The target is ribonuclease H from Clostridia, possibly a single domain of it.

Target sequence: MKVNIYLETDKQCQACIQRKYGYVIEIMHHGQIVTREGFGCVVSTYHQCNLQALAEALARFHSSCEICIHTKDTFVASRVLRISDLAAGGFKDTKGNEIKNADEWRKVYQPIDRLKLEVSSSAGTHSYSQWLQEEMIKHGDS

Starting nanobody, numbered sequentially rather than by an antibody scheme: DVQLVESGGGLVQPGGSLRLSCAASESISSIPLLAWYRQGPGEQRELVAVIFGSGFEKYADSVKGRFTISRDNAKNMVYLLMSNLRPEDTAVYYCNRNAGSPWGQGTQVTVSS

Predicted starting complex, target first:
Amino acid sequence: MKVNIYLETDKQCQACIQRKYGYVIEIMHHGQIVTREGFGCVVSTYHQCNLQALAEALARFHSSCEICIHTKDTFVASRVLRISDLAAGGFKDTKGNEIKNADEWRKVYQPIDRLKLEVSSSAGTHSYSQWLQEEMIKHGDS
Amino acid sequence: DVQLVESGGGLVQPGGSLRLSCAASESISSIPLLAWYRQGPGEQRELVAVIFGSGFEKYADSVKGRFTISRDNAKNMVYLLMSNLRPEDTAVYYCNRNAGSPWGQGTQVTVSS
């Protein structure tokens, strides 16, 4: 079973500020499409916001599958592919210090390890980018 | 949940055109994806076209260049414009938002000389 996770945020600046995020989980099963969506807000950096969205999406998984993570955040897209290596190193750099955003990466890693998820990624604008941004505005104004 | 009702099917000659409609009982603007499927005699249901909330469109290779999916959020309608129809396009056509939703009755399209 192949599953796509699409992430988006309302703001892409690097400051630690209040941000909105959203995700879409897309499942192709027996020629049918199923989607699940979620939204939230957080006071964080851009990367932390994308990791929050990813962790919340992954928390909804209950079985092993292949996942592809779609995000404009090239840092998240690149690093998630090596998350098992990061975990094997205790989420620490070569000097023994915790890597940046180690706590966020641990939250992403837990379901990946528990469910033995096979991970790939795609960086850039995706099929849900505009819809997620529009929906984030509605959730903030409601 | 949103109820989706298909209509606009019929008998048409090869090379002809037909527009299918899918009427929603509620607003579709907050639905991330709507799709048309079809099922030919003795075949499994197959995905034909997808329209995302963003307006992005995706098509099965067999219909690319001949079919156009669209949505009208103000009217709560999804359309499938079918052009240059072929006998192999003969099927019951269904509109759906996701696999968890019940399938409607569909609308029959028959392409025959």
């Amino acid at each position: 079973m192949k599953v796509n996770i699409y992430l988006e945020t309302d703001k892409q600046c690097q400051a630690c500020i209040q941000r909105k995020y959203g995700y879409v989980i897309e499942i192709m099963h027996h020629g049918q499409i199923v989607t699940r969506e979620g939204f939230g807000c957080v006071v964080s950096t851009y990367h932390q916001c994308n990791l929050q969205a990813l962790a919340e999406a992954l928390a909804r998984f209950h079985s092993s599958c292949e996942i592809c993570i779609h995000t404009k955040d090239t840092f998240v897209a690149s690093r998630v592919l090596r998350i098992s290596d990061l975990a094997a190193g205790g989420f620490k750099d070569t000097k023994g210090n915790e890597i940046k955003n180690a706590d966020e990466w641990r939250k992403v890693y837990q379901p990946i390890d528990r469910l033995k998820l096979e991970v790939s990624s795609s960086a850039g604008t995706h099929s849900y980018s505009q819809w997620l941004q529009e929906e984030m505005i509605k959730h903030g104004d409601s | 949940d949103v109820q989706l009702v298909e209509s606009g099917g019929g008998l048409v000659q090869p090379g002809g055109s037909l527009r299918l409609s899918c009427a929603a009982s509620e607003s579709i603007s907050s639905i991330p994806l709507l799709a048309w499927y079809r099922q030919g005699p003795g075949e499994q249901r197959e995905l034909v076209a997808v329209i995302f909330g963003s307006g992005f469109e995706k098509y099965a290779d067999s219909v690319k260049g001949r079919f156009t999916i669209s949505r009208d959020n103000a009217k709560n309608m999804v359309y499938l414009l079918m052009s240059n129809l072929r006998p192999e396009d003969t099927a019951v056509y269904y509109c759906n938002r996701n696999a968890g939703s019940p399938w409607g009755q569909g609308t029959q399209v028959t392409v025959s000389s």

All structures and binding outcomes here are computed predictions, not experimental measurements.

## S30W and N98W

Checked in silico, S30W with N98W looks like a large downgrade in binding. In the starting binder, S30 of CDR1 grazes the target's helical W131, E135 and K138, while N98 of CDR3 brushes the target strand at I33, V34 and T35. The mutant has no reliable pose. Tryptophan may be too bulky at either site, and the starting design remains the parent sequence.

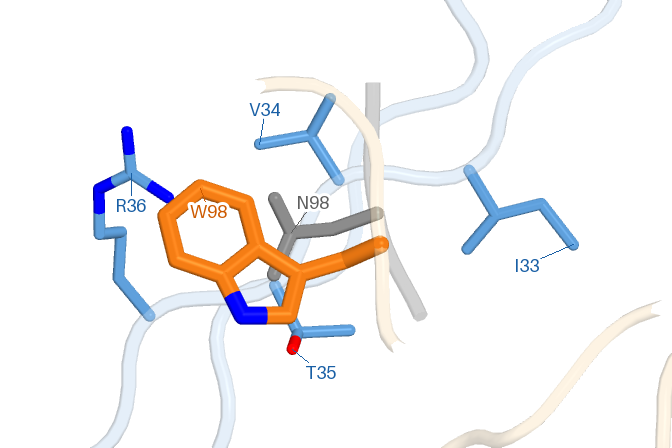
N98W beside target I33, V34, T35 and R36, with the old side chain gray, the new one orange and target residues blue. In every panel, a dashed line is a polar contact in that particular model; the discussion ignores those that don't recur across predictions.

## S30R, F56K and E57T

S30R, F56K and E57T together are predicted to compromise binding. In CDR2, F56 only skims target S127, and E57 has no stable partner. The edits make the binder more positive, including near target K138, but the mutant cannot be placed confidently, so the cause stays open.

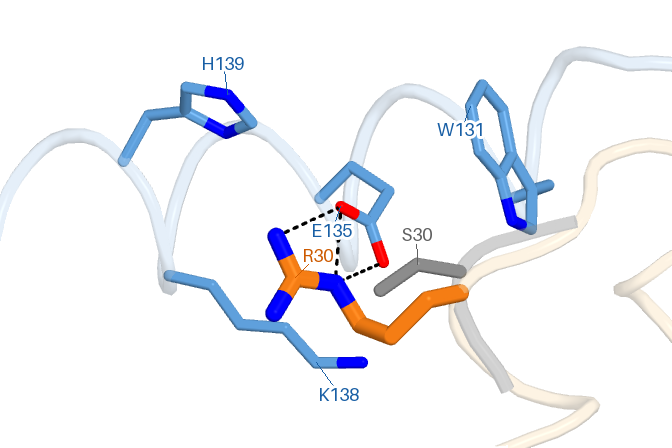
S30R with target W131, E135, K138 and H139.

## P32Y, F52L and R97I

Predicted binding after P32Y, F52L and R97I is sharply reduced. Binder P32 in CDR1 rests against target Y128 and W131, F52 in CDR2 lies against S127 and Y128, and R97 in CDR3 just reaches I33. No dependable pose emerges. Changing both rings that meet target Y128 plausibly spoils a close fit.

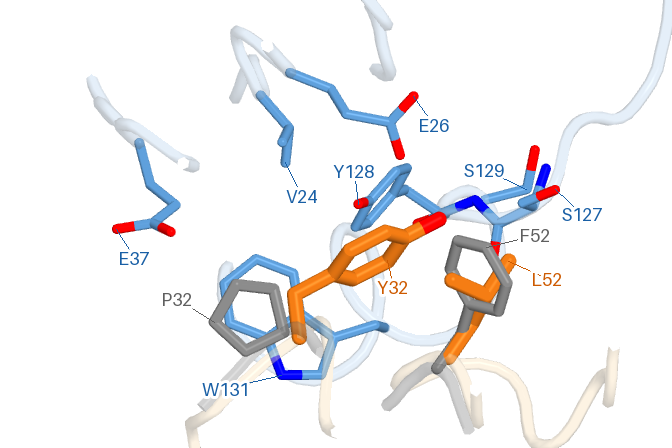
P32Y and F52L laid onto the earlier design's pose, with target V24, E26, E37, Y128 and W131 among the residues drawn.

## S29T and G100D

Computed affinity after S29T and G100D is greatly improved. Binder S29 in CDR1 and G100 in CDR3 only graze target W131 and V34, respectively. Now the T29 backbone hydrogen-bonds to W131, while D100 leans on V34 and forms a salt bridge with target R36.

Elsewhere, binder L33 meets target T35, framework L47 makes a backbone hydrogen bond with target G31, and R97 pairs with target E37, though binder W103 leaves Q32. Matching an acid to the target's arginine is a plausible source of the gain, but neither edit is tested alone. Both enter the parent sequence.

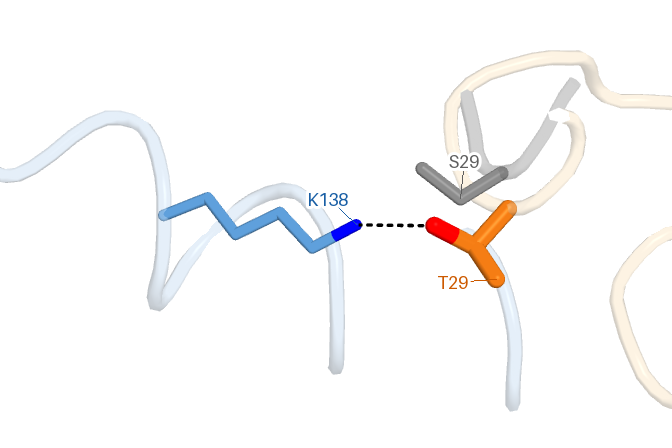
S29T with target K138.

## G53N and S54D

Against the parent sequence, G53N with S54D likely loses heavily on binding. In CDR2, N53 lies against target W131, which glycine hardly reaches. However, S54's hydrogen bond to the target's S127 backbone disappears, and D54 merely brushes S127 and Q130. Aspartate cannot donate a bond to a backbone carbonyl as serine can, and losing glycine may also strain the loop.

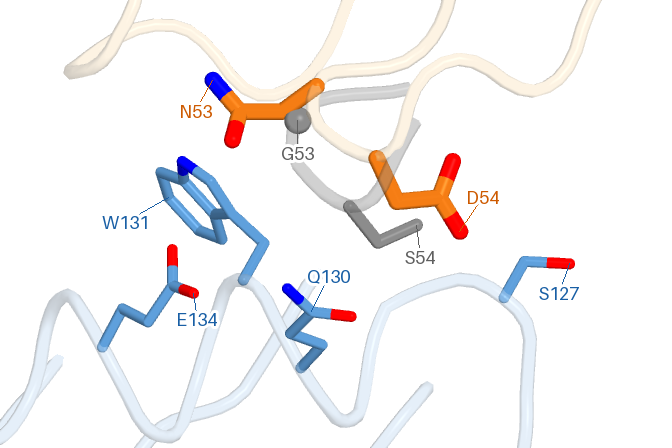
G53N and S54D with target S127, Q130, W131 and E134.

## S30R and P32L

For the S30R and P32L mutant, the modelled strength of binding shrinks. Unlike the lightly touching serine, R30 forms a salt bridge with target E135 and a backbone hydrogen bond to W131, but it sits near the like charge of K138. L32 keeps proline's contacts with target E37, Y128 and W131 and adds V24 and T35.

Meanwhile, binder T29 loses its bond to W131, L33 leaves T35, and R97 parts from E37. The local gains seem to cost the surrounding fit, perhaps because proline holds CDR1 in shape.

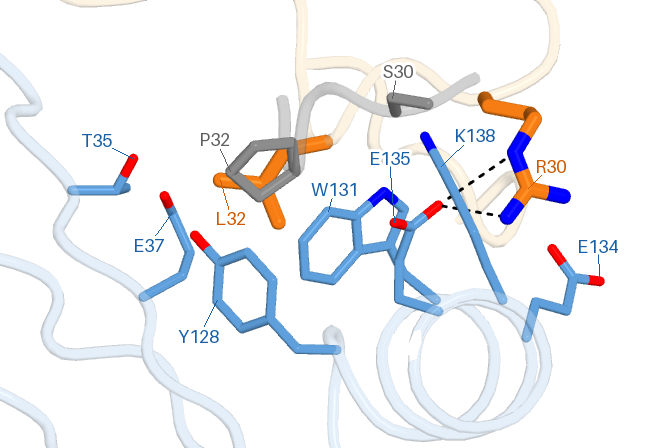
S30R and P32L with target T35, E37, Y128, W131, E134, E135 and K138.

## T29I and D100Y

Checked in silico, T29I with D100Y looks like a major step down in binding. The parent sequence bonds to target W131 through the T29 backbone and to R36 through D100, whereas the mutant has no trustworthy pose. Tyrosine cannot supply that salt bridge, although isoleucine may share the blame.

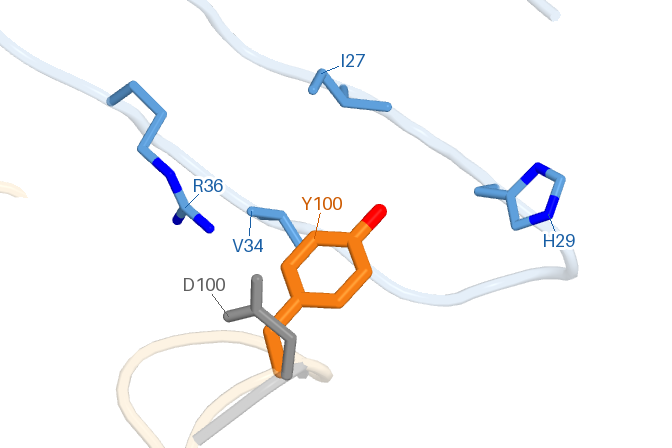
D100Y laid onto the earlier design's pose, with target I27, H29, V34 and R36.

## I31F and F56G

By prediction, I31F with F56G boosts binding. Binder position 31 in CDR1 keeps its backbone hydrogen bond to target W131, G56 gives up phenylalanine's faint touch on S127, and binder S54 gains a hydrogen bond to the W131 backbone. Glycine may let CDR2 settle closer, while the contacts show no particular role for the new ring at 31. Both edits carry forward.

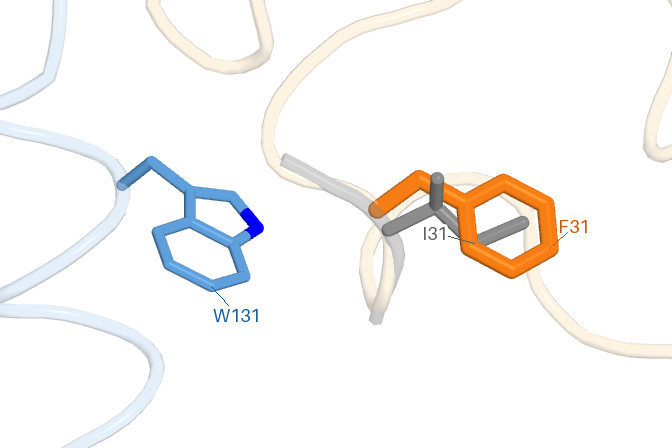
I31F with target W131.

## S54N, E57T and R97H

Predicted binding after S54N, E57T and R97H is improved. Binder S54 hydrogen-bonds to the target backbone at S127, Q130 and W131, and N54 trades these bonds for contact with Q130. Positions 57 and 97 have no lasting target contact on either side of the edit, as R97 no longer pairs steadily with E37 in this parent sequence.

Binder L33 gains contact with target Y128, while T29 loses a hydrogen bond to K138. These contacts do not readily explain the gain. All three edits join the parent sequence.

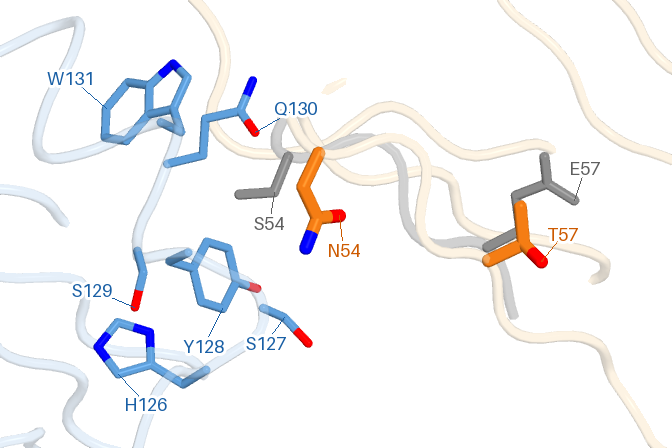
S54N and E57T with target H126, S127, Y128, S129, Q130 and W131.

## F31S, F52N and D100H

Computed affinity after F31S, F52N and D100H is greatly reduced. Binder S31 loses the backbone bond to target W131, and H100 stays against V34 without the salt bridge to R36. N52 retains contact with target S127 and Y128 and adds a hydrogen bond to the S127 backbone.

Binder N54 also bonds to the S127 and W131 backbones and L47 reaches target M28, but L33 leaves Y128. The new contacts apparently cannot make up for the lost rings and charge pair.

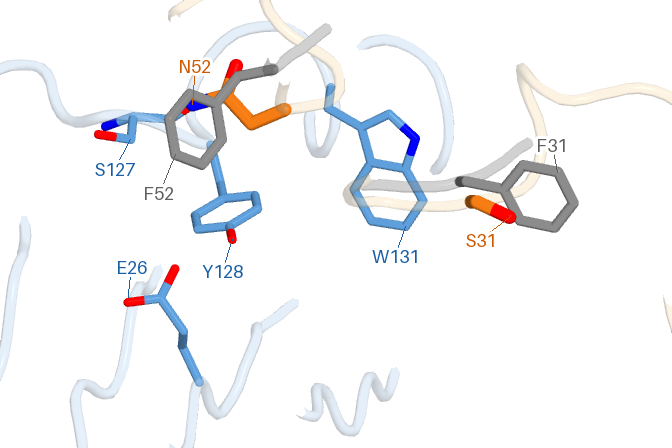
F31S and F52N with target E26, S127, Y128 and W131.

## F31Y and F52T

Against the parent sequence, F31Y with F52T likely loses on binding. Y31 preserves the backbone bond to target W131, but T52 only skims S127 and no longer covers Y128. Binder L33 also leaves Y128, while L47 gains target M28 and N54 bonds to the W131 backbone. Uncovering the target's tyrosine is the likelier cost, though the edits are not separated.

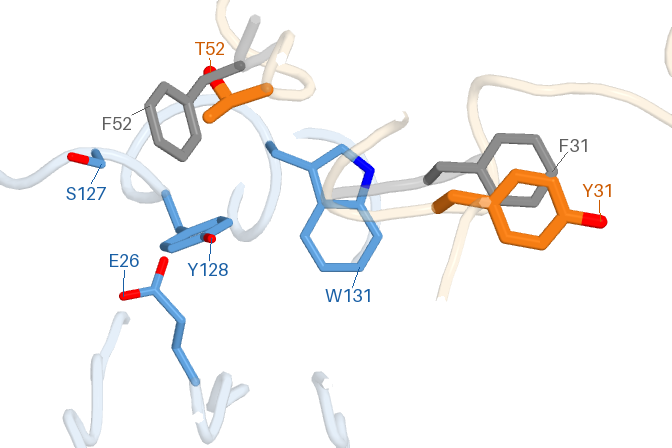
F31Y and F52T with target E26, S127, Y128 and W131.

## P32T and N98P

For the P32T and N98P mutant, predicted binding strength shrinks drastically. In the parent sequence, P32 nestles among target E37, Y128 and W131, while N98 lies against V34 and hydrogen-bonds to both the backbone and side chain of T35. The mutant yields no credible pose. Proline lacks asparagine's side-chain amide and may distort CDR3, while threonine may leave CDR1 less rigid.

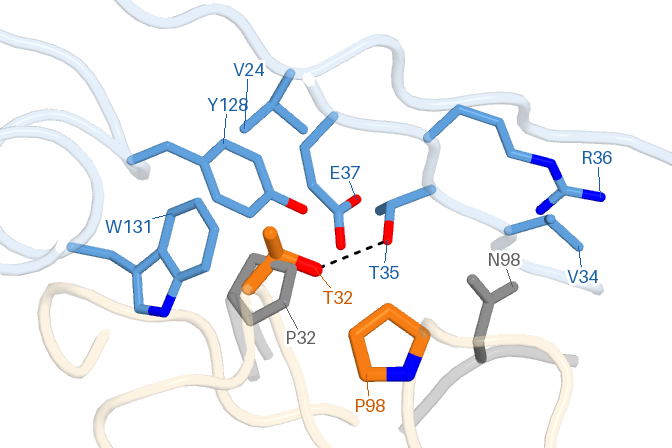
P32T and N98P with target V24, V34, T35, R36, E37, Y128 and W131.

## F52L and N98G

Checked in silico, F52L with N98G looks like a downgrade in binding. L52 still meets target Y128 but loses S127, and binder L33 loses Y128. G98 forfeits the hydrogen bonds to target T35 and only brushes the strand. Either smaller residue could account for the decline.

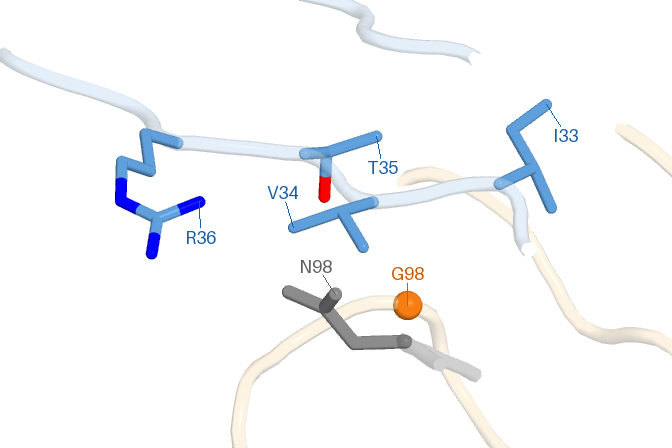
N98G with target I33, V34, T35 and R36.

## T57I and D100G

T57I with D100G is expected to compromise binding. Binder position 57 has no regular target contact with either side chain. G100 loses the salt bridge to target R36 and scarcely reaches V34, making it the more probable cause.

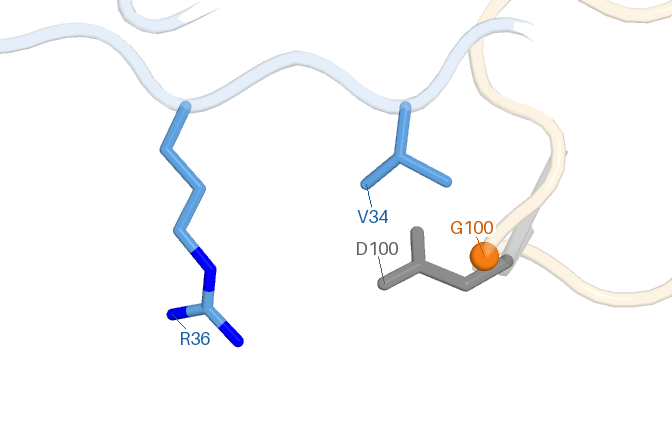
D100G with target V34 and R36.

## N54S and D100N

Predicted binding after N54S and D100N is reduced. Binder S54 swaps contact with target Q130 for a hydrogen bond to the S127 backbone. N100 resembles aspartate in size and still rests on target V34, but the R36 salt bridge is gone. This suggests that charge matters at 100, although the edit at 54 may contribute.

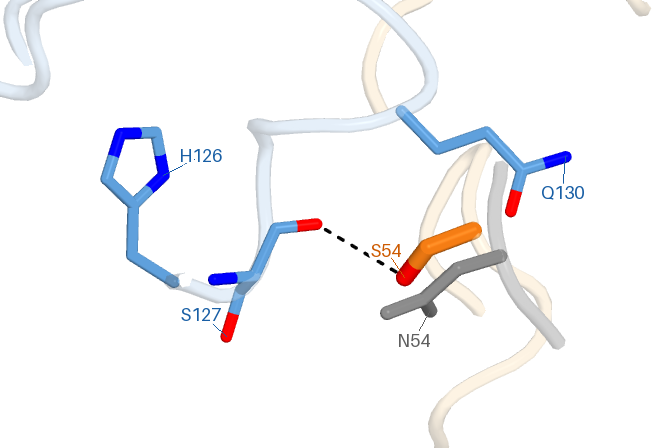
N54S with target H126, S127 and Q130.

## The final design

The best design carries S29T, I31F, S54N, F56G, E57T, R97H and G100D. It is predicted to bind far better than the starting nanobody, with a confidently modelled interface.

Final sequence: DVQLVESGGGLVQPGGSLRLSCAASESITSFPLLAWYRQGPGEQRELVAVIFGNGGTKYADSVKGRFTISRDNAKNMVYLLMSNLRPEDTAVYYCNHNADSPWGQGTQVTVSS

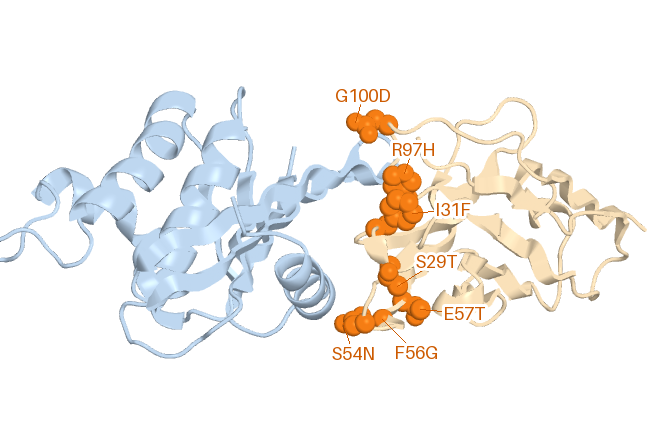
The final complex, with the target pale blue, the binder pale orange and side chains that differ from the start as orange spheres.

## What the target wants

Along the target's Q32 to R36 strand, the predictions favor an acid at binder position 100 for R36 and an asparagine at 98 to hydrogen-bond with T35. Binder L33, Y37, L47 and V50 supply hydrophobic cover for target I33. The binder's Y37 side chain and A99 backbone bond to the I33 backbone, and L47 bonds to target G31. These supporting residues are never varied.

Around target Y128 and W131, the predictions favor proline at binder position 32, phenylalanine at 52, and a CDR1 shape that lets the T29 and F31 backbones bond to W131. A neutral polar residue suits 54, while 56, 57 and 97 need no direct contact.

The predictions disfavor mutants that replace P32, F52, N98 or D100, put arginine or tryptophan at 30, or combine G53N with S54D. Extra hydrogen bonds do not offset a disturbed fit in these models. Every mutant combines edits, so each single-position preference remains an inference.